# Interface mutations in a minibinder against bacterial adenylate kinase

The site on bacterial adenylate kinase posed a mixed chemical problem. Its helices and loops displayed aromatic and aliphatic side chains among charged and polar ones, so a binder had to cover nonpolar surface while accommodating the groups around it. All structures and outcomes reported here were computed with a structural model and remain plausible but untested predictions.

Target sequence: MLYLIGGSSRSGKTTTAKRMLAETKIPYFSLDYLMMGIANGVPEMDINPTDGDFKNGQRLWKIINPLMTAMVENKIDYIIEGVQLIPSHVSQFEQYYLGNVKTCFIGIAEINIENNIDKMKFHSSMTENDGLRNLDHFQIKSELERIKTDSIRIKEECQKYNLQYFESSLNFNETIETIIAYLT

Starting binder sequence: MPRPQTPEEIRDNAFLMGDEEFREALRPYFSDEEVEVILSGASKGAPAQYDPEKGILYIADDGLREFRVR

The two are predicted to dock like this:
């Protein structure tokens, strides 16, 4: 079974994948590392990690699709998580491999930005590799607005392509447990 | 409630939790008094650091405070 966890940045994809690994022993891979490998190792593809997640997902599909195809056709149990999974692409892939792929998307379309800016400052200060570390209030607000906008688009596209969407901004821990039960 | 979150999961996802959920996530690891101080610091966006090797949360809101994970 191939498990696909798409969604916006900072929505709980990696936490879900890590809990699944701990409970099922199924390995996971982040598409962020594939993107970085392509951006640095295959410069002729002109992948810029700072481009929008949908743009990068569209441009990387020609690599992501054969990668996932090899896994599903060799019947490897594996978890793929990343912002680079695009709902339209995933819908076509899931239909082609019906019964061998389980998919969801996670987003924060319902996040209250004004209530969560200070908690984001608290969170980012604790995380050494967090890209928001040392950002000011307005920069953090801008980042949350961008993530919320991406999440709204993902939610709408999941409705359009009949894919499962989960909102992680309301009851986070309960939602992650619901996602794991849905996938496994 | 689902299974307790790990300290690392709380660190990574606290910004998605409401005040009551955050309080409940912290309770396995801190006293009730410590939980309220941590919640107050987080609500103000206080600079913080978590050292997983020592199991200590540091909060720099009104001086440097230390909270040991039990």
């Amino acid at each position: 079974m191939l498990y696909l966890i798409g969604g916006s940045s900072r929505s709980g994809k990696t936490t879900t994948a890590k809990r699944m690994l701990a409970e099922t022993k199924i390995p996971y891979f982040s598409l962020d590392y594939l993107m970085m490998g392509i951006a640095n190792g295959v410069p002729e593809m002109d992948i810029n990690p700072t481009d929008g997640d949908f743009k990068n997902g569209q441009r990387l599909w020609k690599i992501i699709n054969p990668l996932m195809t090899a896994m599903v056709e060799n019947k490897i149990d594996y978890i793929i998580e990343g912002v680079q999974l695009i709902p339209s692409h995933v819908s076509q892939f899931e239909q082609y491999y019906l019964g061998n792929v389980k998919t969801c998307f996670i987003g924060i379309a319902e996040i209250n930005i004004e209530n969560n800016i200070d908690k984001m400052k608290f969170h980012s200060s604790m995380t050494e590799n967090d890209g928001l570390r040392n950002l000011d209030h307005f920069q953090i607000k801008s980042e949350l607005e961008r993530i919320k906008t991406d999440s709204i688009r993902i939610k709408e596209e999941c409705q359009k392509y009949n894919l499962q969407y989960f909102e992680s901004s309301l009851n986070f821990n309960e939602t992650i447990e619901t996602i794991i039960a849905y996938l496994t | 409630m689902p299974r307790p979150q790990t300290p690392e999961e709380i660190r990574d996802n606290a910004f998605l939790m409401g005040d009551e959920e955050f309080r409940e996530a912290l309770r396995p690891y801190f006293s009730d008094e410590e939980v309220e101080v941590i919640l107050s610091g987080a609500s103000k966006g206080a600079p913080a650091q978590y050292d997983p090797e020592k199991g200590i949360l540091y909060i720099a809101d009104d001086g440097l405070r230390e909270f040991r994970v039990r």

Each variant of the 70-residue binder was built on, and compared with, the best design so far, termed the template. All mutations refer to the binder.

## P2S/G45K

P2S/G45K disfavored predicted binding. Both positions lay in loops: Pro2 had rested against target Glu177, while Gly45 had only grazed target Asp118, Lys121 and Phe122. The variant could not be placed reliably, and lost proline rigidity or lost glycine flexibility may have contributed.

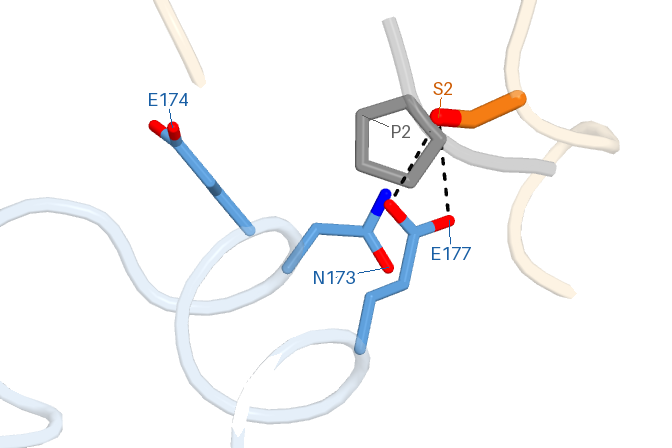
P2S near target Asn173, Glu174 and Glu177, with the old side chain in gray, the new in orange and target residues in blue. These views use one predicted model apiece and draw its polar contacts as dashes; the text follows the consensus of the predictions, so the two can differ.

## E21S/A48Q

With E21S/A48Q, the modelled association deteriorated sharply, leaving no dependable pose. Glu21 in helix 2 had hydrogen-bonded to the backbone of target Phe172 and Asn173, probably beyond serine's reach. Ala48 in strand 1 had fitted against target Phe122 and Met126, with backbone hydrogen bonds to Ser125 and Met126 that a larger residue might disturb.

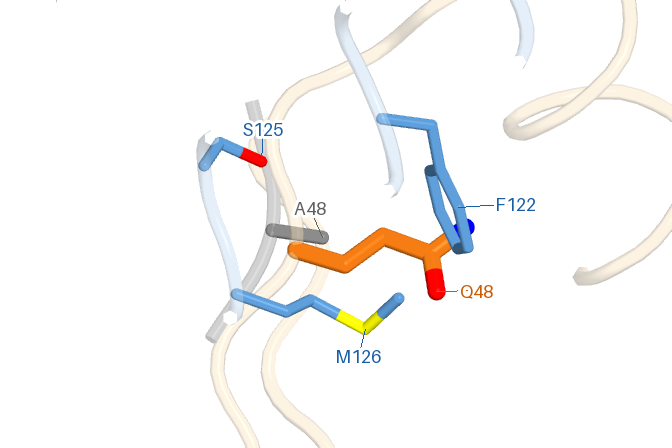
A48Q, overlaid on the earlier pose, near target Phe122, Ser125 and Met126.

## L16Y/E21K

When the binder carried L16Y/E21K, its predicted affinity fell steeply and its placement became uncertain. Leu16 in helix 1 had nestled among target Ser11, Ile108, Ser169 and Phe172, where tyrosine may have been too large. Lys21 also removed the carboxylate that had accepted hydrogen bonds from the target backbone.

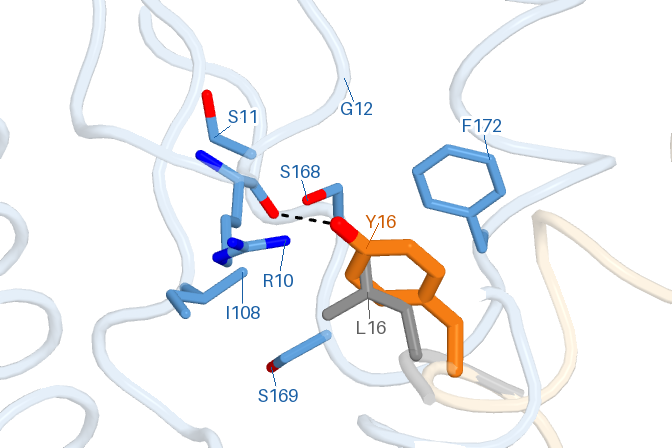
L16Y among target residues including Ser11, Ile108, Ser169 and Phe172.

## Y50N

Y50N in strand 1 disfavored computed binding and yielded no reliable pose. Tyr50 had merely brushed target Met126, so its contacts did not explain the decline. The ring may instead have supported the binder's own fold.

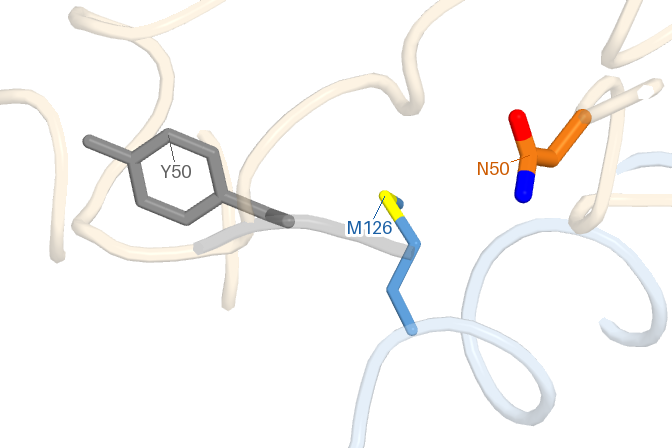
Y50N, overlaid on the earlier pose, near target Met126.

## K44L/A48D/Y50R

With K44L/A48D/Y50R, the predicted association weakened greatly and no clear pose emerged. Lys44 in helix 3 and Tyr50 had made only marginal contact with target Asp118 and Met126, respectively. Asp48 introduced a charge where alanine had met target Phe122 and Met126, a plausible but unisolated cause.

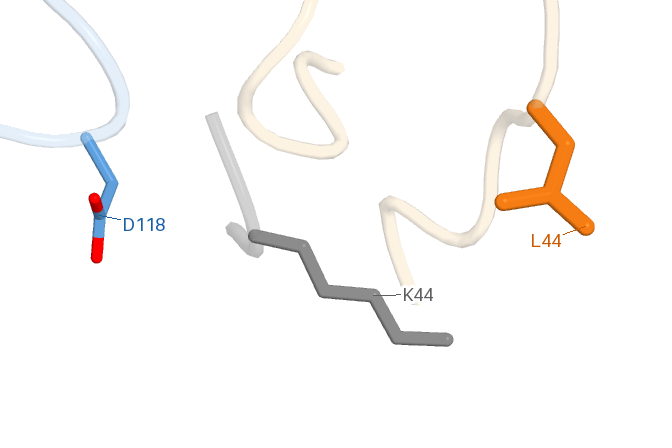
K44L, overlaid on the earlier pose, near target Asp118.

## R3T/E9F/Q49E

Carrying R3T/E9F/Q49E, the binder lost much of its expected affinity and could not be positioned with confidence. The mutations removed the charges behind the salt bridges from loop residue Arg3 to target Glu23 and from Glu9 in helix 1 to target Arg19. Gln49 in strand 1 had scarcely reached target Met126.

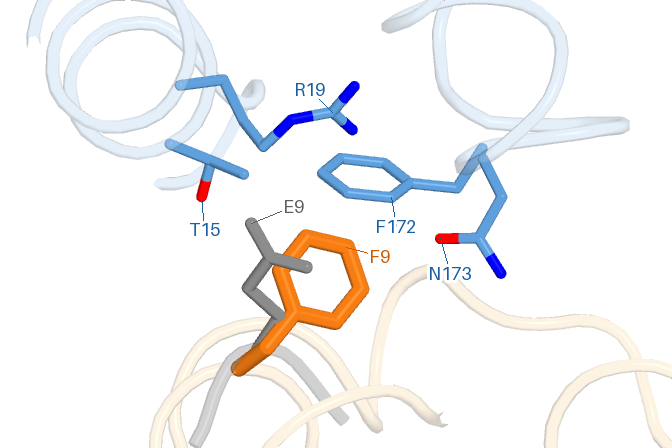
E9F near target Thr15, Arg19, Phe172 and Asn173.

## G41A/A46L

G41A/A46L favored predicted binding, and the variant became the template. Ala41 in helix 3 packed against target Phe122, which glycine had hardly touched, and may also have steadied the helix. Loop position 46 remained peripheral to target Phe122 and Ser125.

Elsewhere, binder Ala14 and Phe22 gained contact with target His123, while binder Phe15 lost it and Asp12 lost its backbone hydrogen bond there. The backbone bond between binder Ala48 and target Met126 also disappeared. Neither mutation could be credited alone.

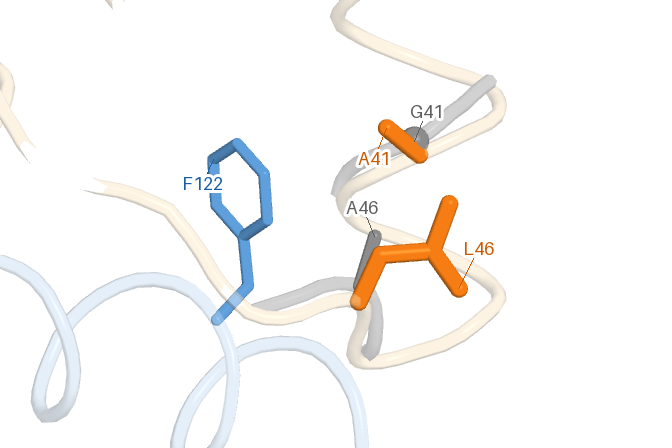
G41A and A46L near target Phe122.

## Q5L/P52A

With Q5L/P52A, the modelled association improved, and both mutations entered the template. Leu5 retained glutamine's contact with target Asn173 and also reached Phe172, suggesting that a nonpolar residue in this loop helped cover the aromatic ring. Loop position 52 made no persistent target contact before or after, although an indirect contribution was not excluded.

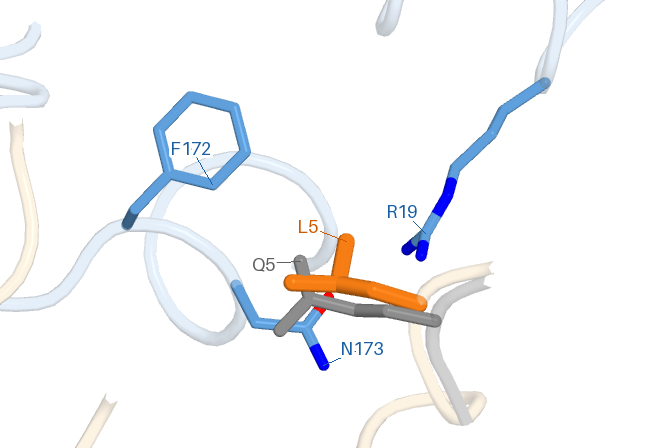
Q5L near target Arg19, Phe172 and Asn173.

## R3A/A14R/A42F

When the binder carried R3A/A14R/A42F, its predicted affinity dropped markedly. Position 3 switched its backbone hydrogen bond from target Asn173 to Arg19. Arg14 in helix 1 lay against target Lys119 and Phe122 rather than His123, bringing positive charges together. Phe42 in helix 3 contacted target Phe122, as alanine had.

The salt bridge from binder Asp19 to target Lys119 was lost, as was the packing of binder Ile59 on target Phe122. Charge repulsion and crowding were both possible causes.

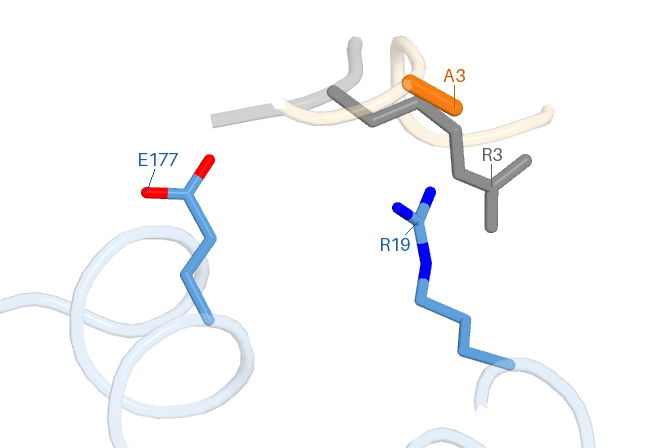
R3A near target Arg19 and Glu177.

## D19E/A41N

D19E/A41N disfavored computed binding. Asp19 in helix 2 had formed a salt bridge with target Lys119, whereas the longer Glu19 held no stable contact despite its identical charge. Asn41 still met target Phe122, although a polar amide may have suited that ring less well than alanine's methyl group.

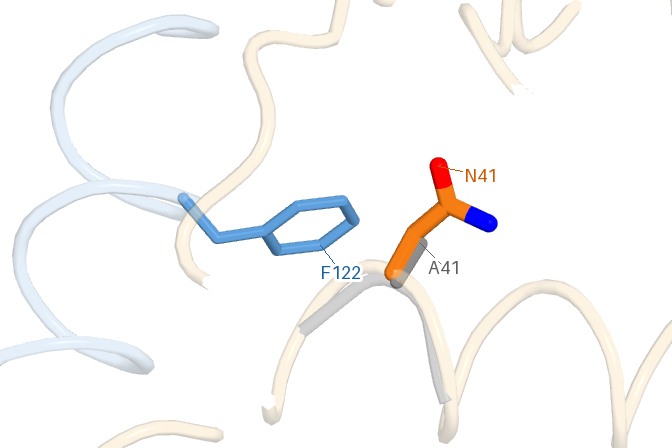
A41N beside target Phe122.

## A14H/Q49H/A60E

With A14H/Q49H/A60E, the predicted association strengthened, and the variant replaced the template. Ala14 had contacted only target His123, but His14 also covered Lys119 and Phe122, plausibly adding surface without arginine's fixed charge. His49 remained marginal to target Met126, and position 60 in strand 2 still made no lasting contact. Binder Phe15 lost contact with target Ile111. His14 was the likeliest contributor, but was not tested alone.

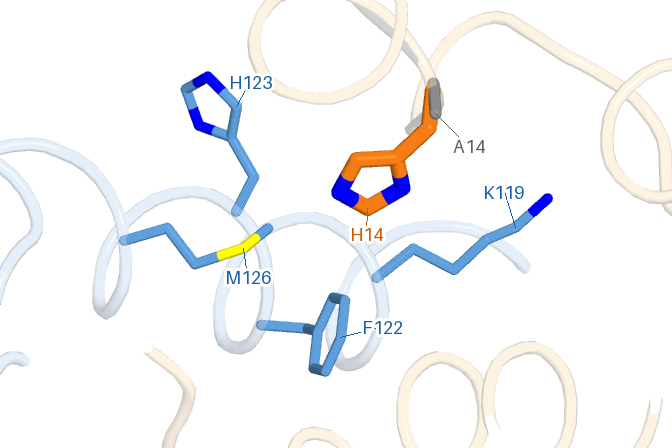
A14H near target Lys119, Phe122, His123 and Met126.

## A42E

When the binder carried A42E, its expected affinity rose, and the mutation was retained. Glu42 preserved alanine's contact with target Phe122 and extended to Lys119. No salt bridge appeared there, but an acidic group near the lysine was probably favorable. Binder His14 and Phe15 gave up their contacts with target Lys119, while binder Glu9 gained packing against target Arg19.

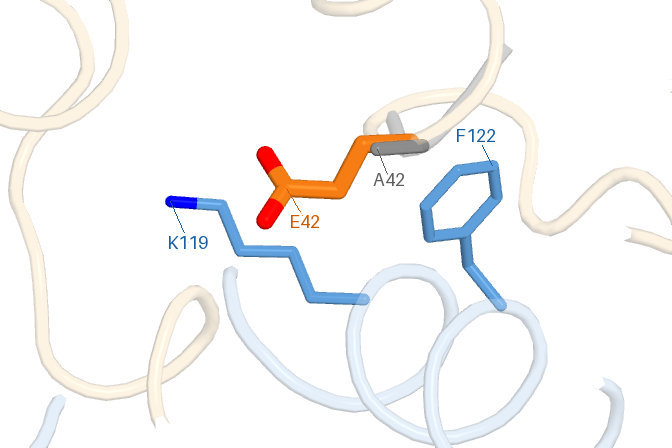
A42E beside target Lys119 and Phe122.

## E9D

E9D in helix 1 strongly disfavored predicted binding. Glu9 had lain against target Thr15 and Arg19 and formed a salt bridge with the latter, whereas Asp9 maintained no target contact. Binder Phe15 regained target Lys119 without offsetting the loss. Because the charge was unchanged, glutamate's extra methylene appeared necessary for reach.

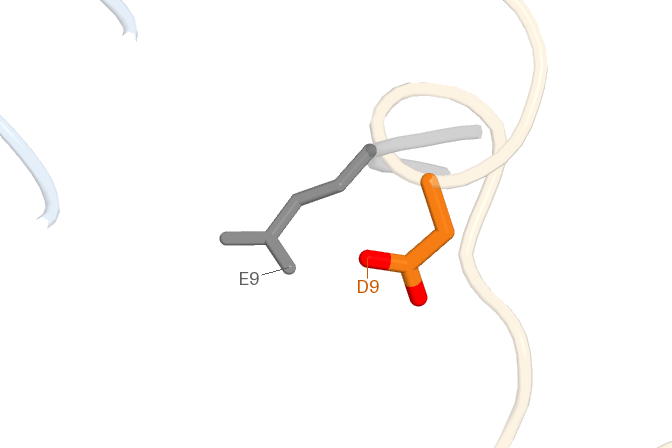
E9D, with the earlier binder overlaid on the new pose and no target residue close enough to draw.

## E9L/L57K/I59M

With E9L/L57K/I59M, the modelled association deteriorated severely and the pose was unresolved. Leu9 could not form a salt bridge with target Arg19. In strand 2, Leu57 had only skimmed target Met126, while Ile59 had packed against target Phe122. The missing carboxylate fitted the other results at position 9, though the strand mutations may also have mattered.

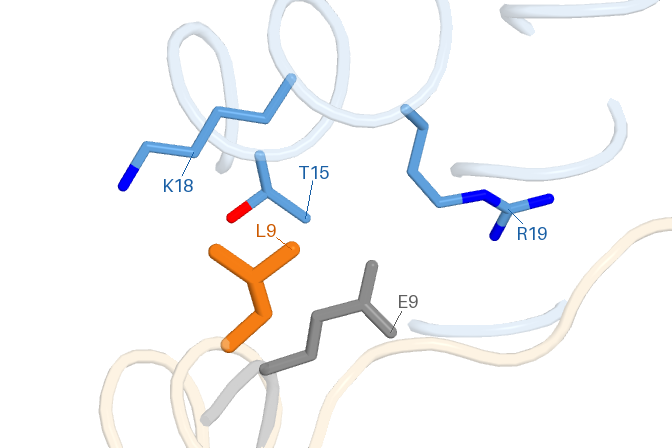
E9L near target Thr15, Lys18 and Arg19.

## E21L/K44P

Carrying E21L/K44P, the binder showed far lower predicted affinity and no trustworthy pose. Glu21 had contacted target Asn171 and Phe172 and hydrogen-bonded to the backbone of Phe172 and Asn173, bonds that leucine's side chain could not make. Lys44 had been peripheral to target Asp118, but proline may have distorted helix 3.

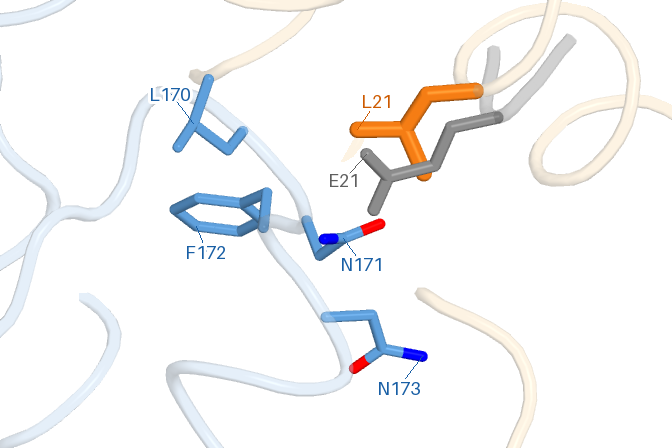
E21L, overlaid on the earlier pose, near target Leu170, Asn171, Phe172 and Asn173.

## P2Y/L16W

P2Y/L16W heavily disfavored computed binding, and the model did not settle on a pose. Pro2 had rested on target Glu174, and Leu16 on target Ser11, Ile108 and Phe172. Like tyrosine, tryptophan may have overfilled the space at position 16, although neither was tested alone.

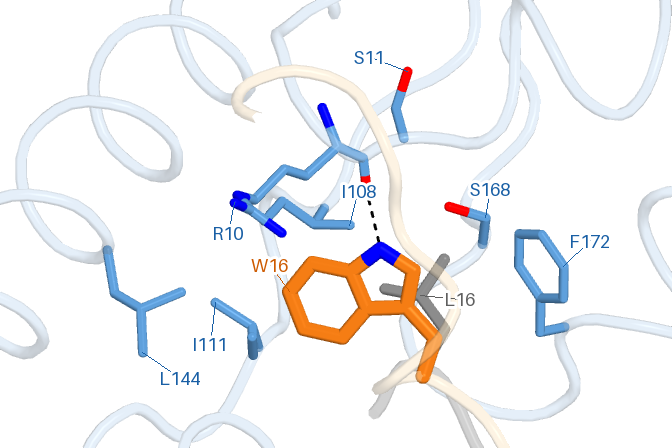
L16W among target residues including Ser11, Ile108, Ile111 and Phe172.

## R11F/E42R

With R11F/E42R, the predicted association weakened. Phe11 in helix 1 exchanged arginine's contact with target Met126 for packing on Phe122 and His123 and a backbone hydrogen bond to His123. Arg42 still met target Lys119 and Phe122, but placed a like charge beside the lysine, a likely penalty.

Binder Pro4 gained a backbone hydrogen bond to target Arg19, and binder His14 packed on target Lys119 and bonded to its backbone. However, binder Asp19 lost its salt bridge to target Lys119, binder Phe15 its contact with target His123, and binder Ala48 its backbone bond to target Ser125.

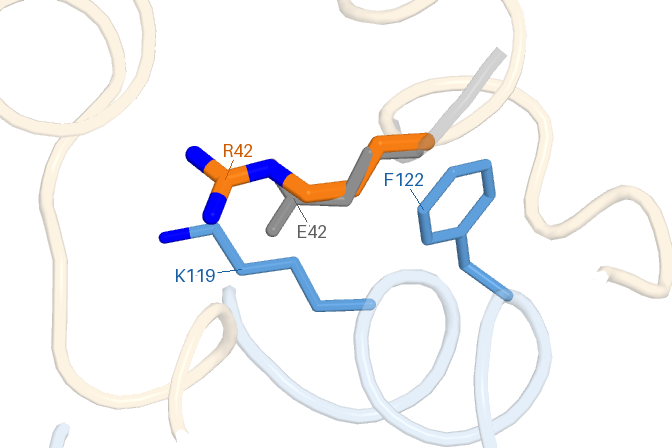
E42R beside target Lys119 and Phe122.

## The resulting design

The best design carried Q5L/A14H/G41A/A42E/A46L/Q49H/P52A/A60E. Its interface was modelled with confidence, and its predicted binding was far better than that of the starting binder.

Final binder sequence: MPRPLTPEEIRDNHFLMGDEEFREALRPYFSDEEVEVILSAESKGLPAHYDAEKGILYIEDDGLREFRVR

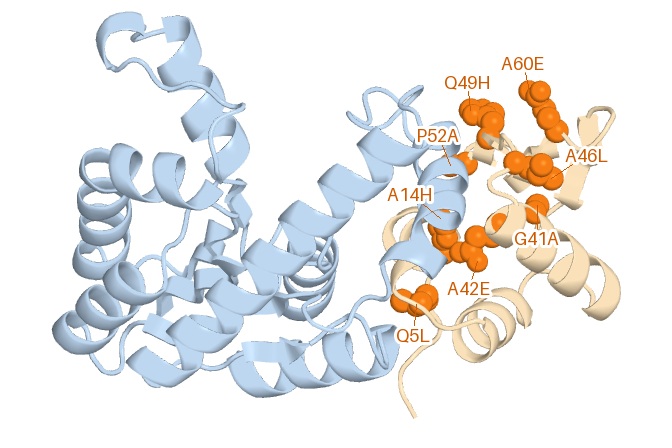
The final complex, with the target in pale blue, the binder in pale orange and side chains differing from the start as orange spheres.

## What the predictions favored

The predictions favored close packing around the target's exposed phenylalanines. Target Phe172 was covered chiefly by binder Leu5, Asn13, Leu16 and Met17, and target Phe122 by binder His14, Ala41, Glu42, Ala48 and Ile59. Between these patches, binder Phe15 lay against target Arg10, Met120 and His123. Small nonpolar residues appeared to suit positions 41 and 48, and a medium aliphatic residue position 16.

The models also favored acidic side chains of suitable length: binder Glu9 for target Arg19, binder Asp19 and Glu42 near target Lys119, and binder Glu21 for the backbone of target Phe172 and Asn173. Binder Arg3 supplied a complementary charge to target Glu23.

The clearest changes to avoid, because each was tested alone, were shortening binder Glu9 and replacing binder Tyr50 with asparagine. Combined mutations also argued, less directly, against replacing binder Glu21, lengthening Asp19, and placing large aromatics at position 16, polar residues at 48, or arginine at 14 or 42 beside target Lys119.